Nanobody design against a bacterial DUF2383 domain-containing protein

Target, DUF2383 domain-containing protein: MQTTDVSQLNSLLRGEMSAIETYRQALEKIGDEGGFGVEELRALQRDHRDAADALWHHIEQHGGEPSKGSGAWGTFAKAIEGTAKLFGDTAALKALKEGEEHGLKDYEDALGNSNLPADCIALIRSLSSRQREHILALDRLMERLPAPAAR

Starting nanobody, numbered sequentially along the chain: QVQLVESGGGLVQAGDSLRLSCAASGRTDDIFKMAWFRQAPGKEREFVAAIRWRFGTTYYADSVRGRFTISKDNAKNTVNLRMNSLKSEDTAIYYCAADTEFDGDGVDEESKYDYWGQGTQVTVSS

The predicted pose of the binder on its target:
Amino acid sequence: MQTTDVSQLNSLLRGEMSAIETYRQALEKIGDEGGFGVEELRALQRDHRDAADALWHHIEQHGGEPSKGSGAWGTFAKAIEGTAKLFGDTAALKALKEGEEHGLKDYEDALGNSNLPADCIALIRSLSSRQREHILALDRLMERLPAPAAR
Amino acid sequence: QVQLVESGGGLVQAGDSLRLSCAASGRTDDIFKMAWFRQAPGKEREFVAAIRWRFGTTYYADSVRGRFTISKDNAKNTVNLRMNSLKSEDTAIYYCAADTEFDGDGVDEESKYDYWGQGTQVTVSS
């Protein structure tokens, strides 16, 4: 009898943990500017927290040990910190979208893993769908960005 | 953004049972886990029990395992601690804590909880 290999779930979890941090940095940068987009970005961050929570649970249910190590979003988090200081909110939103697109690819790759249990595949399918919704939401936000401040 | 209010503390005899409740209000849909910690006079605050909100997984300190039960009531946004077979060493102020930022490991670490109640006294006499 063999335990389920949940290493791919752990990889996805690390990605979600770094996404949570990436959204925290974006929210910090966009901050008090009239509150534009803050509620929407907090909702996206909450969705990543929900995804991490679900991945954590499924890893434990299959006898694995959840891992919070660096995820694929680490590059995008660094880009947001540097870019937001130099180029403002548009650059931060673009970096978030690129991170979401990267995460979506990771979920789509995981759907091809026939070694995962059915409940894990169902979770990954659901989370992949949420990633697609995040990309749409970020596109809508970028279309609504206010004009630069006059000064 | 989350407020926590403990209730149910009091004076009981060793061997008795007691039930603590923690009512959460505010942005409670952000809660990922809740826990009970306790602090006896002259000691550091210590972990008692935790529950993951969405999935219901429970965790216990070794000193209370088998005697205490943590549970939740989603309809009331409350977490309960049923304490059975109480001992004098269970005498402490019991604090409810909530994690809204998701920190999956370290359920027994104070730093992993961002909202705290004011505490409720439990005194167990011989």

All structures and outcomes here are computed predictions, not assay measurements.

The first step is D30Y+F32Y+R54Y+F102I. Binder Asp30 forms a salt bridge with target Arg46, Phe32 rests on target Arg49 and Asp53, Arg54 grazes target Asp50, Asp53 and Ala54, and Phe102 packs against target Met17, Ala52, Asp53 and Trp56. The combination is predicted to destabilize the complex severely, and the starting design remains the current lead. No reliable pose emerges, and no single substitution can be blamed.

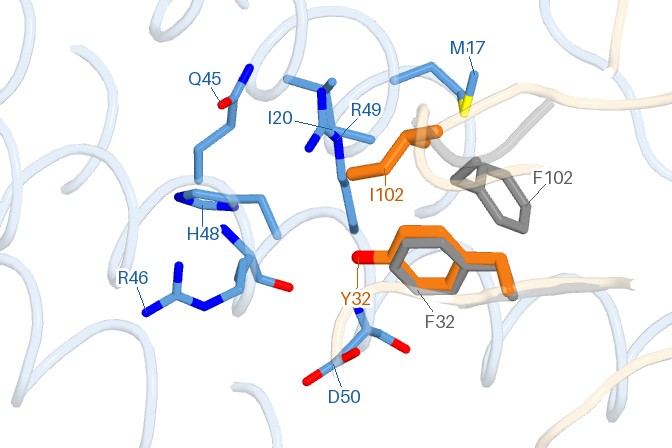
F102I and F32Y overlaid on the earlier pose near target Met17, Ile20, Arg49 and Asp50, with old side chains gray, new ones orange and target residues blue. Only one of the repeated predictions is pictured each time, with dashes for its possible hydrogen bonds; the text follows the consensus of the predictions, so the two can differ.

R52T+F55L+F102K replaces binder Arg52, which lightly contacts target Asp53, Trp56 and Glu60, along with Phe55, which lies on target Asp53, Ala54 and His57, and Phe102. Predicted affinity is far down, and the set is dropped. The variant cannot be placed with confidence, plausibly because aromatic packing is lost in both CDR2 and CDR3.

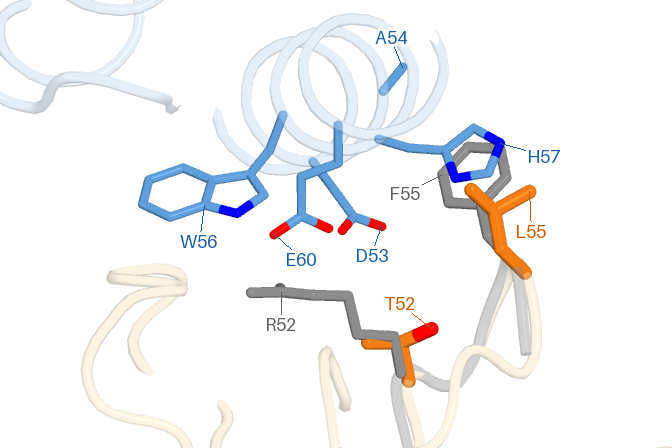
F55L and R52T overlaid on the earlier pose near target Asp53, Trp56, His57 and Glu60.

F32L alone removes the binder ring lying on target Arg49 and Asp53. The substitution sharply compromises predicted affinity and is not kept. Leu32 reaches only Arg49, and binder Glu101 loses its backbone hydrogen bond to that residue. New contacts from binder Asp30 to target Arg49 and from Phe102 to target Ile20 do not compensate. A flat ring probably spans this patch better than a branched chain.

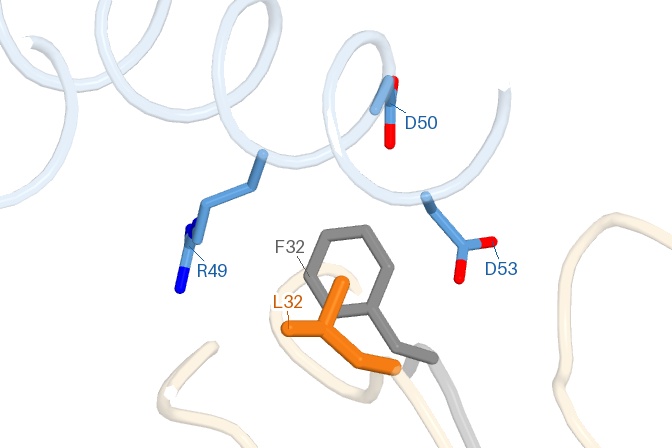
F32L beside target Arg49, Asp50 and Asp53.

D105L replaces a CDR3 aspartate that touches target Trp56 and forms a salt bridge with target Lys68. It is predicted to stabilize the complex and becomes the current lead. Leu105 gives up the salt bridge but packs against target Leu13, Met17, Trp56 and Pro66, a nonpolar patch that likely suits leucine better than a carboxylate. Binder Val107 now rests on Trp56 too, while binder Arg52 gains a hydrogen bond to the target's Asp53 backbone and a salt bridge with its Glu60.

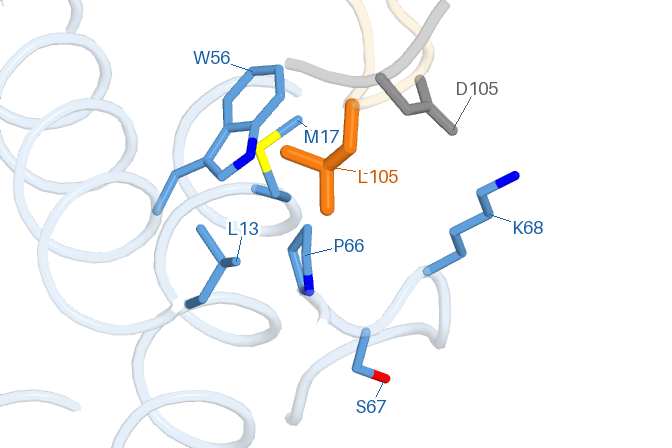
D105L among target Leu13, Met17, Trp56, Pro66 and Lys68.

F32L is next made in the Leu105 background, where binder Phe32 still covers target Arg49 and Asp53. Modelled affinity falls steeply, so Phe32 stays. No dependable pose is found, suggesting that the improved CDR3 packing cannot replace the ring.

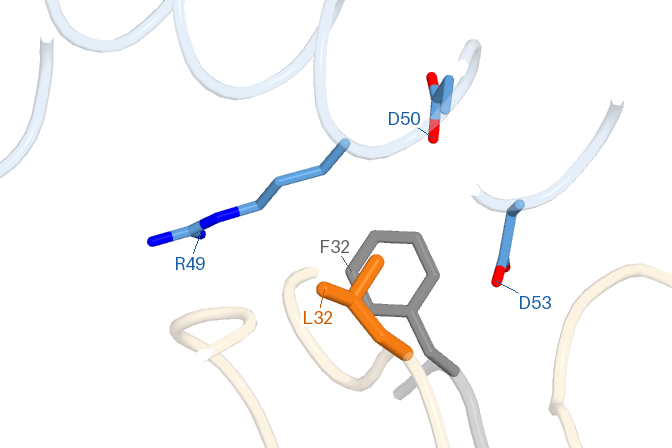
F32L in the Leu105 background, with target Arg49, Asp50 and Asp53.

R52P removes the binder arginine that bonds to the target's Asp53 backbone, pairs with its Asp53 and Glu60, and leans on its Trp56. The substitution greatly compromises predicted affinity and is discarded. Pro52 makes no lasting contact and the pose shifts, pulling binder Phe55 off target Asp53 and His57 and breaking the hydrogen bond from binder Tyr59 to target Glu60. Losing the charge probably matters, though proline may also distort CDR2.

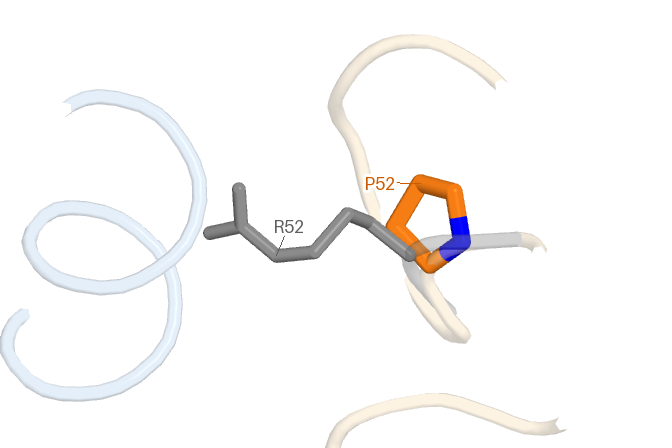
R52P with the old binder overlaid on the new pose and no target residue close enough to draw.

In F55Y+E101K+F102K+G104V, binder Phe55 starts out on target Asp53, Ala54 and His57, and Glu101 has a backbone hydrogen bond with target Arg49. Phe102 sits among target Met17, Arg49, Ala52, Asp53 and Trp56, and Gly104 skims Met17 and Trp56. The computed outcome is a much less stable complex, and the current lead stands. No credible pose results. Lysines near target Arg49 could be repelled, but the substitutions cannot be separated.

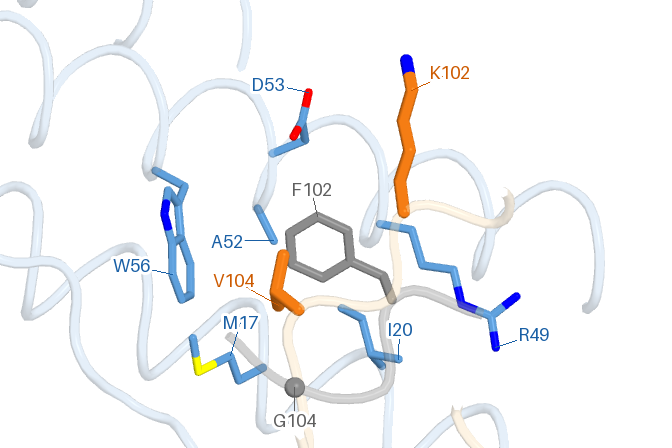
F102K and G104V near target Met17, Arg49, Ala52 and Trp56.

F102I tests that same binder phenylalanine on its own. Predicted affinity is far lower, and Phe102 is retained. Ile102 touches only target Ile20 and Arg49. As the pose moves, binder Arg54 pairs with target Asp50, but the Arg52 salt bridge to target Glu60 goes, as does packing by Leu105 on target Pro66 and Val107 on target Trp56. Hydrophobicity alone seems insufficient, and the broad ring probably anchors the whole loop.

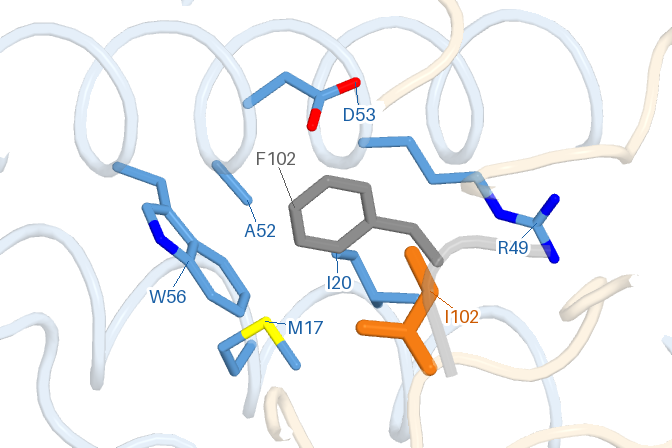
F102I among target Met17, Ile20, Arg49, Ala52, Asp53 and Trp56.

M34V+F55Y+E101Q+D103Y changes binder Met34, which has no regular target contact, Phe55 on target Asp53, Ala54 and His57, Glu101 at target Arg49, and Asp103 at the edge of target Met17. The set is predicted to boost affinity and becomes the current lead. Tyr55 keeps a ring on Asp53 and His57, and Gln101 adds a hydrogen bond to Arg49 while preserving the backbone one. Val34 and Tyr103 contribute little contact. Binder Arg54 gains salt bridges with target Asp50 and Asp53, while Leu105 leaves Met17. The added polar contacts may explain the gain, but no substitution is isolated.

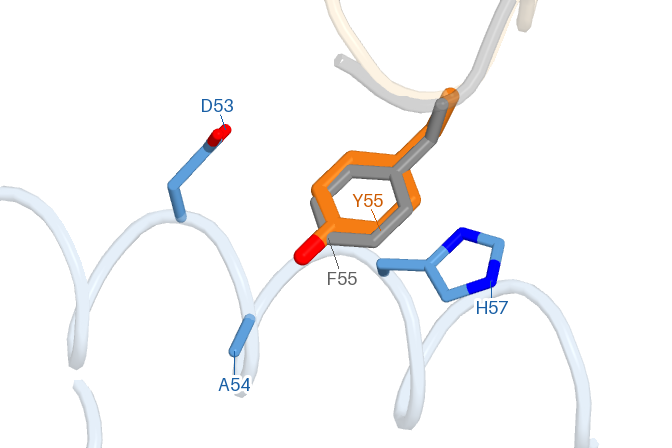
F55Y beside target Asp53, Ala54 and His57.

R52H+Y55F+Q101E+F102M reverts binder Tyr55 and Gln101, giving back the earlier residues at target His57 and Arg49. It also replaces Arg52, paired with target Asp53 and Glu60, and Phe102, whose contacts now include target Ile20. The complex is predicted to be strongly destabilized, and the set is dropped. In a displaced pose, His52 and Glu101 lose hold of the target, Phe55 moves to target Asp50, and Met102 keeps only Ile20. Both reverted residues were tolerated earlier, so the losses of Arg52 and Phe102 are the likelier causes.

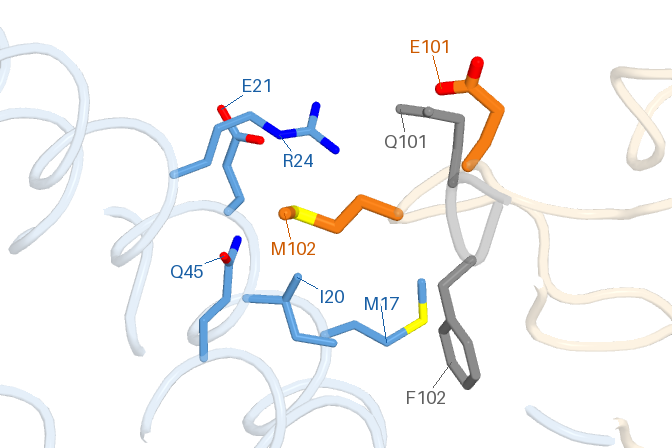
F102M and Q101E with the old binder overlaid on the new pose, near target Met17, Ile20, Glu21 and Arg24.

S111E changes a binder serine with no persistent target contact. Modelled affinity is about flat, and Ser111 stays. Glu111 finds no partner either, which probably explains the indifference.

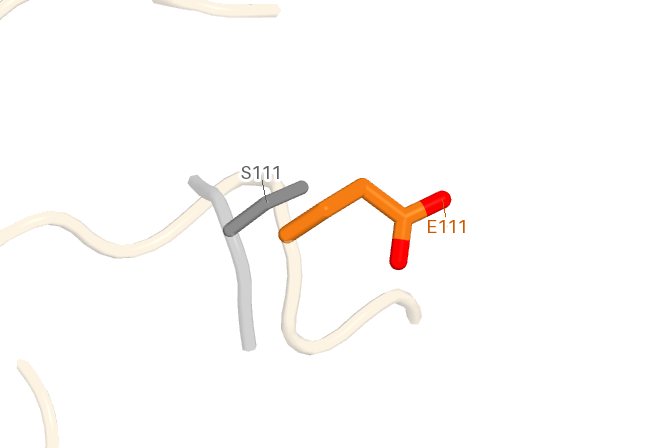
S111E, with no target residue near enough to draw.

Y55K replaces the binder ring on target Asp53 and His57. The substitution heavily compromises predicted affinity and is not adopted. No trustworthy pose remains. Despite the nearby acid, this site appears to need a flat packing surface more than a positive charge.

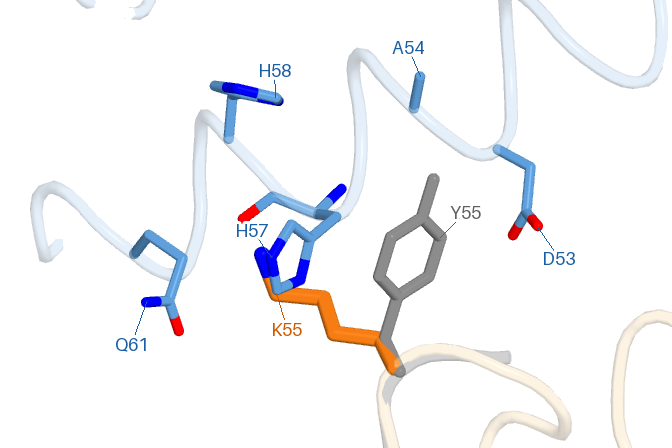
Y55K overlaid on the earlier pose near target Asp53, Ala54 and His57.

F32A+Y103D+G104N alters binder Phe32, on target Arg49 and Asp53, and Tyr103 and Gly104, which both brush target Met17. The computed result is a large destabilization, leaving the current lead in place. The variant has no convincing pose. Removing the ring at 32 is the main suspect given F32L, though the other substitutions may contribute.

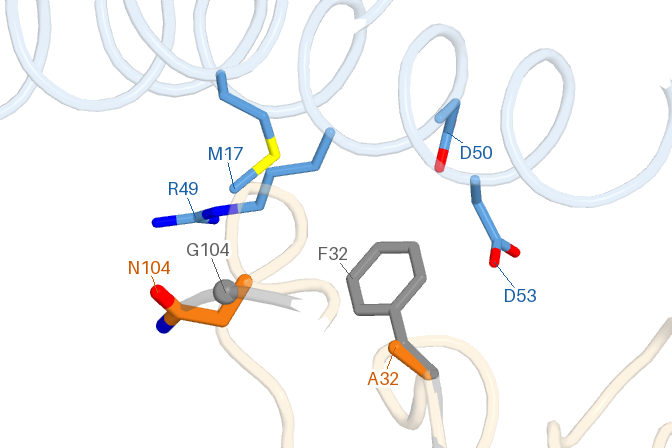
F32A and G104N overlaid on the earlier pose near target Met17, Arg49, Asp50 and Asp53.

F32Y+Y103F+G106Q changes the same binder Phe32 and Tyr103, plus Gly106, which only just reaches target Lys68. Predicted affinity is up, and this becomes the current lead. Tyr32 packs on target Arg49, Asp50 and Asp53 and hydrogen bonds with Arg49 and Asp50, while binder Gln101 loses its bonds to Arg49. Gln106 packs against Lys68, and Phe103 stays peripheral. Keeping the ring while adding a hydroxyl plausibly suits this charged patch, but Gln106 may share the credit. F32Y was also in the first step, whose result therefore likely reflects the accompanying substitutions.

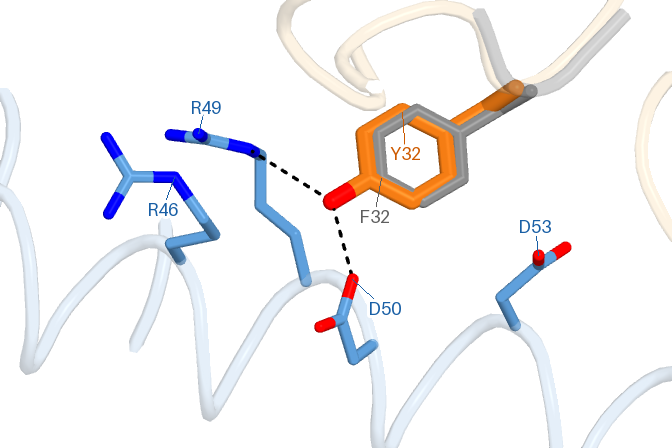
F32Y beside target Arg46, Arg49, Asp50 and Asp53.

V107L enlarges a binder side chain resting on target Trp56. The substitution leaves predicted affinity about the same and is not carried forward. Leu107 makes the same contact, so the extra carbon apparently adds little.

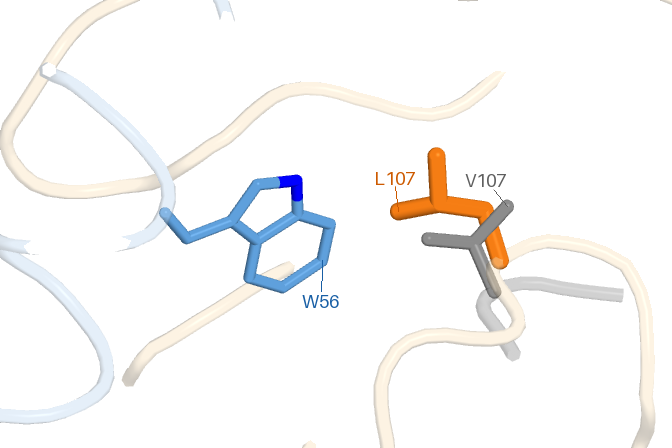
V107L against target Trp56.

The best design combines F32Y+M34V+F55Y+E101Q+D103F+D105L+G106Q. It has a confidently modelled interface and is predicted to bind far better than the start.

Final nanobody: QVQLVESGGGLVQAGDSLRLSCAASGRTDDIYKVAWFRQAPGKEREFVAAIRWRYGTTYYADSVRGRFTISKDNAKNTVNLRMNSLKSEDTAIYYCAADTQFFGLQVDEESKYDYWGQGTQVTVSS

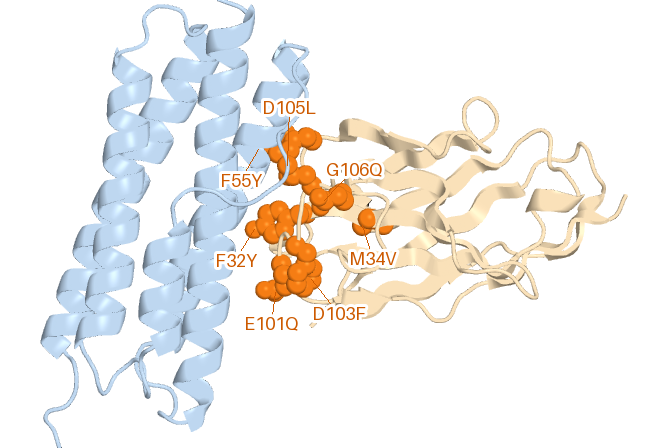
The final complex, with the target pale blue, the binder pale orange and side chains that differ from the start as orange spheres.

For this target, the predictions favor aromatic rings at three binder positions: Phe102 among target Met17, Ile20, Ala52 and Trp56, tyrosine or phenylalanine at 32 over target Arg49 and Asp53, and either of those at 55 against target His57. They favor leucine over aspartate at 105, facing target Leu13, Trp56 and Pro66, while valine and leucine serve equally at 107. Binder Arg52 and Arg54 complement the target's acidic Asp50, Asp53 and Glu60. The best design also keeps binder Asp30 paired with target Arg46 and Tyr59 bonded to target Glu60, and sets Gln106 against target Lys68, though none is tested alone. The changes to avoid are trading any of the three rings for an aliphatic or charged side chain and replacing Arg52, since every variant that does so is predicted to bind far worse.